# A minibinder for a HIRAN domain-containing protein

The target was a HIRAN domain-containing protein from a hydrothermal vent metagenome.

Target sequence: MLINTFQFPIKGTYYYGAGLALESEWLSKNTQLMLSTEPDNPYDEHAIQIWCRNPEKNSTSKLLLGYVPRALAKQLSPYLKMGLKQNNPLHIHVIHKAKSGKYIEIDCQMQLNLSWLNMLKIQWLVFWIRQQHMFTYFKKQFKSPFKK

Starting binder: QDEKEKIWDDIERHLVQQLKNNPITQKELKKFAKLIFSYLKKKYMKDGDYKFKYKIESDDKKNILTIKVEIKPKNGDKDAKPDKREFKIQVEN

In silico complex, binder last:
Amino acid sequence: MLINTFQFPIKGTYYYGAGLALESEWLSKNTQLMLSTEPDNPYDEHAIQIWCRNPEKNSTSKLLLGYVPRALAKQLSPYLKMGLKQNNPLHIHVIHKAKSGKYIEIDCQMQLNLSWLNMLKIQWLVFWIRQQHMFTYFKKQFKSPFKK
Amino acid sequence: QDEKEKIWDDIERHLVQQLKNNPITQKELKKFAKLIFSYLKKKYMKDGDYKFKYKIESDDKKNILTIKVEIKPKNGDKDAKPDKREFKIQVEN
């Protein structure tokens, strides 16, 4: 088992509760976050939600901040399900937060135990998915009449 | 856009108050959300340049309350995209 660490921004922070979490002071550097799969998501069956917990002692409240980036979520979804079953702790925490007007940036770091073969498979898949993203990006620049 | 941002800030401020008031059931949070958004709708629709809609959905199995909010100009283009946000709040058992 190899420990693998990635850093990524939370996606969708404008559209979800990240602003509310910042105003409530629920987020600080090193605040632990929680992930949840969303298999019934009609737009992405691999979607992974990112939640934060109210730090008050007696609180049970959690707030949706946004999502793991789509390409990364596709790779992580199987390992998230595996970790839940085997109580293998997945660690994710805030490393940077900033708000500029309506724009909210929350960067987080994830740590996950991976087997050597699974790490290689994921690195290959991430490379392939990034190539597909680059291809889609070029299509949008040269052909794309509509967006959003 | 000061008015639209003021509305969003006011929404967030009232939701912050409810999130700090613990412990609360999903049912109670839903009731407070309905009251807050009904009040805010009346507050800002009377004299403001914006209108907003809200929809509150509950998933009793997961204890998740979803509040969907749309804000758009009263006198804008009929096809103008509303400014949309969605707040998902879970109260764990």

Every structure and every effect on binding described here came from prediction, so each is a plausible guess and none was measured.

## Strand 3 and helix 1

We begin with F87R, in the binder's strand 3, which made the modelled interaction much weaker. F87 had rested against target G17 and L20, and with arginine there the complex could not be modelled reliably. A charged side chain was probably a poor partner for that nonpolar patch.

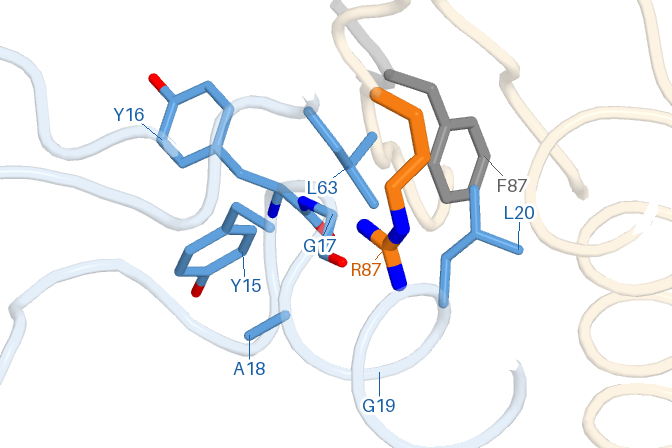
F87R laid onto the earlier pose near target Y16, G17 and L20, with the old side chain gray, the new one orange and target residues blue. Each close-up shows one of several predicted models, with close polar atoms joined by dashes; the text goes by what most predictions agree on, which may be fewer bonds.

The second round tried V16K in helix 1, and predicted affinity fell sharply. The valine had nestled against target L20, E23 and S24, whereas the lysine variant had no dependable placement. Even with acidic E23 nearby, this spot seemed to prefer a compact hydrophobic residue.

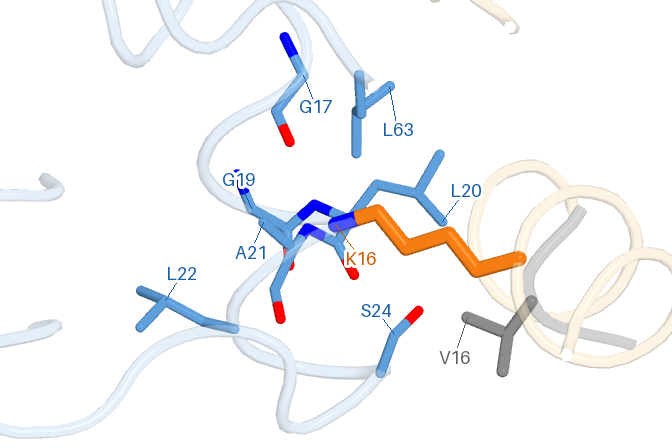
V16K laid onto the earlier pose, near target L20, A21 and S24.

Next came Q90E in strand 3, and the modelled interaction got stronger. Q90 had touched target W51 and hydrogen bonded to target K62. The glutamate let go of W51 but kept the backbone pairing with K62 and formed a salt bridge to it, while binder K20 gained a salt bridge to target E25. Those charge pairs may explain the gain. Q90E was carried forward into the best design so far.

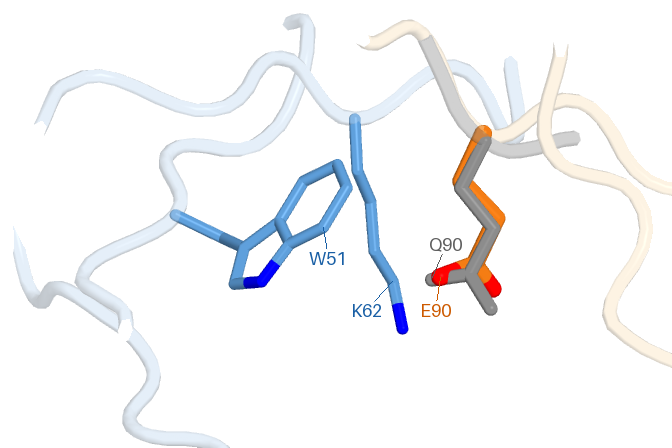
Q90E with target W51 and K62.

## Helix 2 and the C-terminal loop

With F32Q, in helix 2, predicted affinity was far lower. F32 had made no consistent contact with the target, yet the variant could not be placed with any certainty. The contacts don't explain this, though the phenylalanine may have supported the binder's own fold.

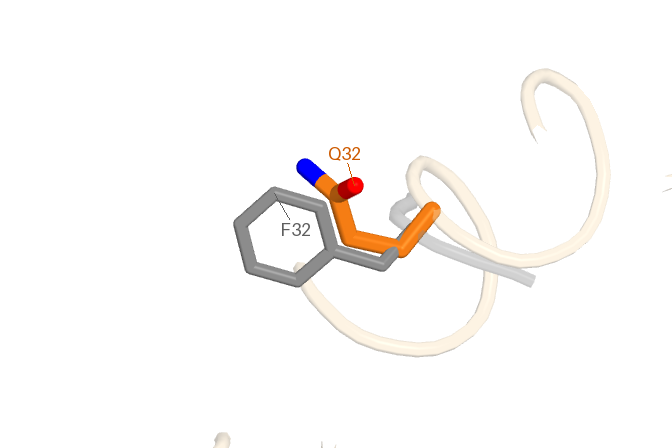
F32Q laid onto the earlier pose, with no target residue close enough to be drawn.

Round five put E92L in the binder's C-terminal loop and weakened the modelled interaction. Leucine lay against target T60, just as glutamate had. Farther off, the salt bridges from binder E12 to target K99 and from binder K20 to target E25 disappeared, as did E12's like-charge approach to target E23.

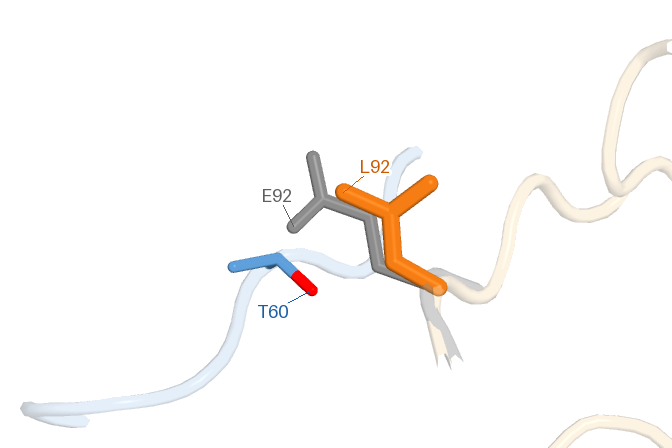
E92L beside target T60.

At the same position, E92W lowered predicted affinity a great deal. Despite its size, the tryptophan only grazed target T60, where glutamate had sat snugly. Hydrophobic bulk apparently found little to use in this polar target loop.

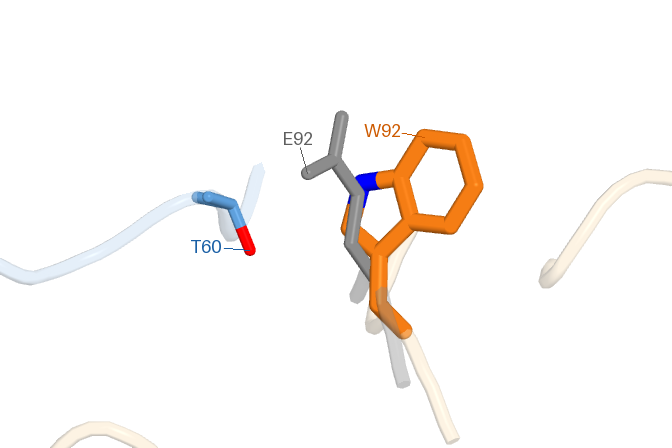
E92W beside target T60.

## The surfaces facing target K62 and L20

The substitution I89V, in strand 3, left the modelled interaction far weaker. I89 had only brushed target K62 and L63, and valine kept no regular contact. The binder shifted, separating its E12 from target K99 and E23, and its V16 from E23. One methyl group may thus have helped position the binder, with little direct contact of its own.

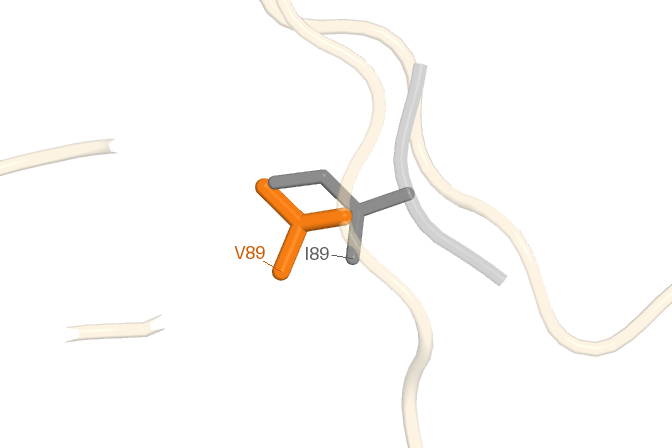
I89V, with the old binder laid onto the new pose and no target residue close enough to be drawn.

Back in helix 1, L19K brought a large drop in predicted affinity. L19 had leaned on target L20 and made a backbone hydrogen bond to target N54. The lysine held neither, and the binder adopted a different pose. As at positions 16 and 87, a charge seemed unwelcome next to the target's L20.

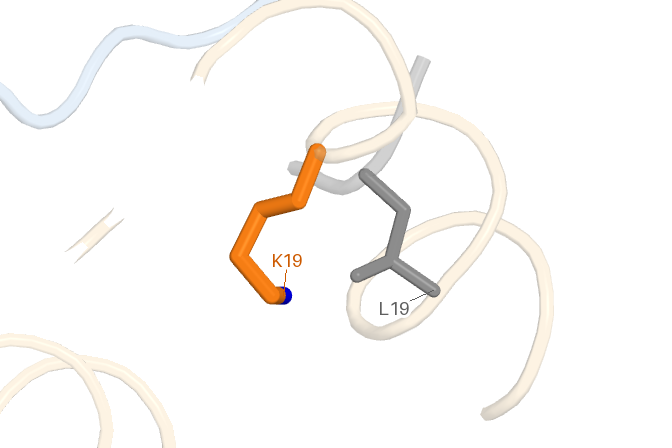
L19K, with the old binder laid onto the new pose and no target residue close enough to be drawn.

Round nine tested E92R, and predicted affinity was essentially unchanged. Arginine kept the contact with target T60 and added a backbone hydrogen bond to it, but brought its positive charge close to target K62. These effects may have cancelled. Taken together, the variants suggested that position 92 accepted either charge more readily than a hydrophobic side chain. E92 stayed.

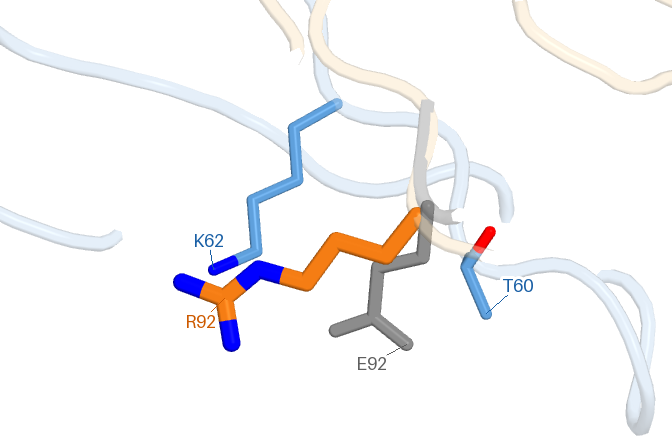
E92R with target T60 and K62.

Then came E90L, which weakened the modelled interaction considerably. Leucine preserved the backbone pairing and contact with target K62 and reached target W51, but it could not make the glutamate's salt bridge. That loss may have contributed, although this variant alone could not show that the charge was required.

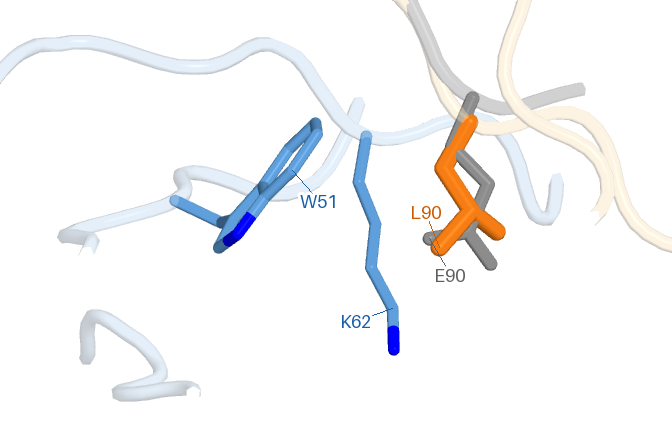
E90L with target W51 and K62.

## Around target W51, W26 and L20

In round eleven, I64L in the binder's strand 2 raised predicted affinity. Curiously, leucine only skimmed target W51, which isoleucine had pressed against. Elsewhere, binder N22 gained a hydrogen bond to target N54, and binder I24 settled against target W26 and S61. Meanwhile binder L19 lost its bond to target N54, binder K20 its salt bridge to target E25, and binder E92 its contact with target T60.

The benefit therefore seemed indirect, perhaps a better seating of the loop after helix 1. The best design so far now carried both Q90E and I64L.

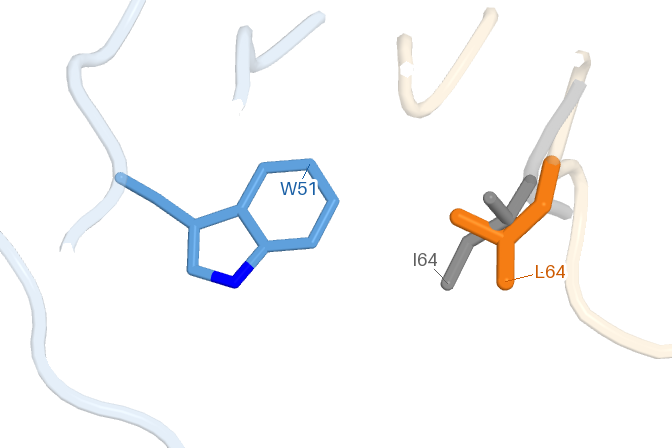
I64L beside target W51.

A similar swap in helix 1, L15I, made the modelled interaction weaker. Both side chains touched target L20, but with isoleucine, binder L19 came away from that residue, and the links from binder E12 to target K99 and binder N22 to target N54 were lost. Regaining L19's backbone bond to N54 and binder E92's contact with target T60 did not compensate. Branching nearer the backbone may have altered how the helix sat.

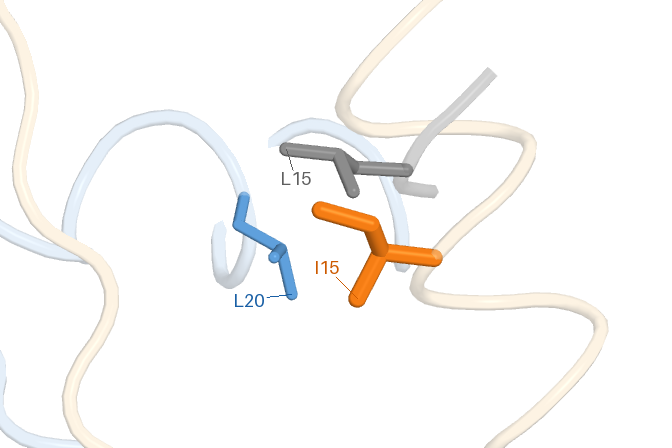
L15I against target L20.

With E90I, predicted affinity stayed about level. Isoleucine gave up the salt bridge, kept the backbone pairing and touched target W51 and K62, the same contacts leucine had made with a far poorer result. So the salt bridge was not indispensable. Isoleucine's preference for strands might account for the difference, but I64L was also present now, which clouded the comparison. E90 was retained.

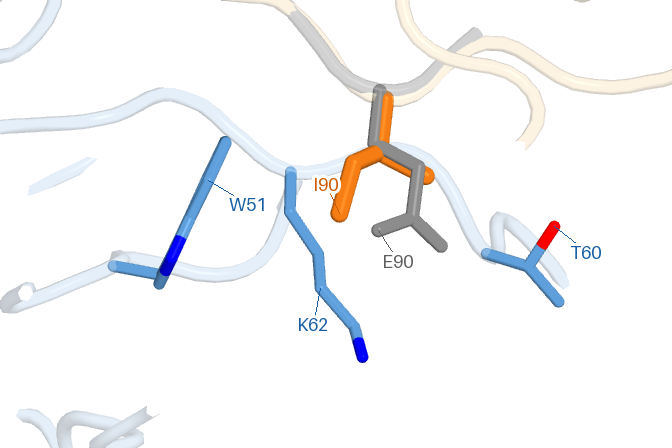
E90I with target W51, T60 and K62.

Round fourteen introduced K20N in helix 1, and predicted affinity went down. The lysine had lain against target S24. Asparagine kept that contact and added hydrogen bonds to the S24 backbone and target W26. New polar links also joined binder L19, E86 and K88 to target N54, Y15 and E38, respectively.

However, binder I24 left target W26, binder N22 lost its bond to target N54, and binder E12 left target L20. The added polar contacts apparently did not make up for the disturbed fit.

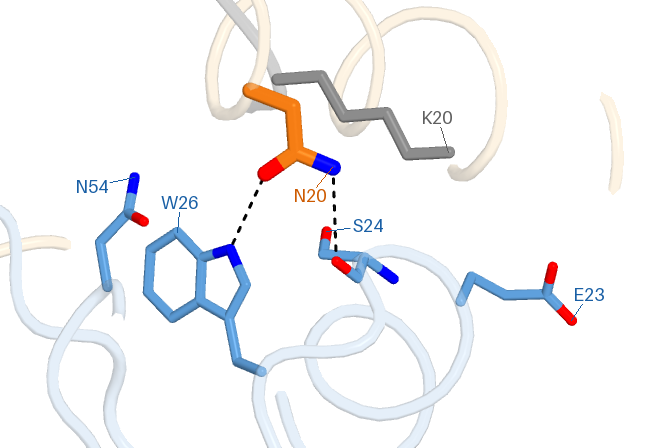
K20N with target E23, S24, W26 and N54.

L15G made the modelled interaction much weaker. Glycine removed the side chain that had met target L20, and no trustworthy arrangement of the complex emerged. Glycine also tends to destabilize helices, so both packing and helix shape may have suffered.

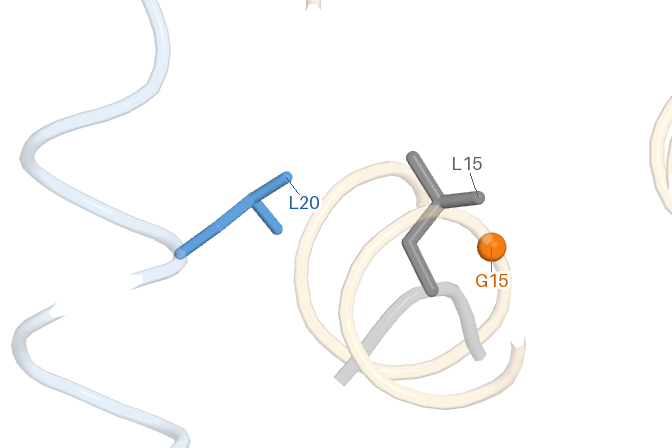
L15G laid onto the earlier pose, beside target L20.

In strand 3, K88Q gave a far lower predicted affinity. Glutamine kept the backbone pairing and contact with target L64 but lost the lysine's contact with target W51. Binder V16 also left target L20, and binder N22 parted from target N54 and E56. Lysine's long aliphatic stem, with its positive tip, probably suited the tryptophan ring better than a shorter amide.

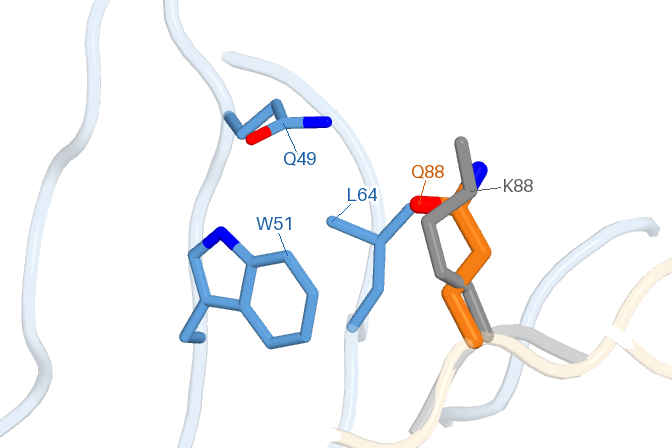
K88Q with target Q49, W51 and L64.

## What the target wants from a binder

The best design overall combined Q90E and I64L. Its predicted affinity was much higher than that of the starting binder, and its interface was modelled with confidence.

Final binder: QDEKEKIWDDIERHLVQQLKNNPITQKELKKFAKLIFSYLKKKYMKDGDYKFKYKIESDDKKNLLTIKVEIKPKNGDKDAKPDKREFKIEVEN

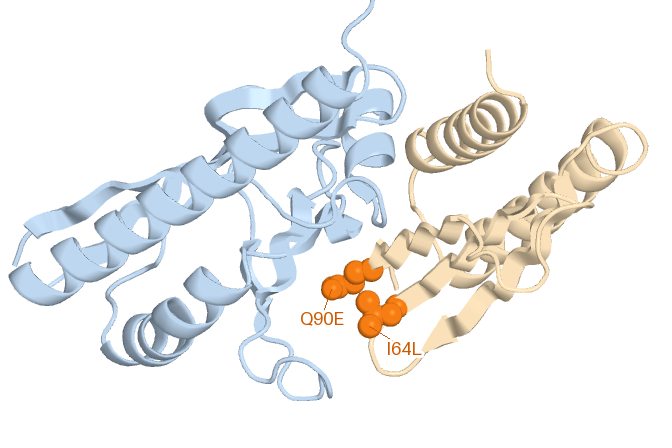
The final complex, with the target pale blue, the binder pale orange and the side chains that differ from the start shown as orange spheres.

So what did the predictions favor? First, they favored a hydrophobic cluster around target L20, made of binder L15, V16, L19 and F87. Positive charges at 16, 19 or 87 were very costly, and position 15 preferred leucine to isoleucine or glycine.

Second, they favored a strand that paired through its backbone, with binder E86, K88 and E90 meeting target Y15, L64 and K62. Position 88 did better with lysine against target W51 than with glutamine. Position 90 suited glutamate beside target K62, with isoleucine tolerated and leucine poor in the designs where each was tried.

At the edges, the preferred model kept binder K20 against target S24, binder N22 bonded to target N54 and binder I24 against target W26. It had leucine at binder position 64, and position 92 did better charged than hydrophobic. Finally, the predictions argued against replacing binder F32 with glutamine or trimming I89 to valine, even though both had little or no contact with the target.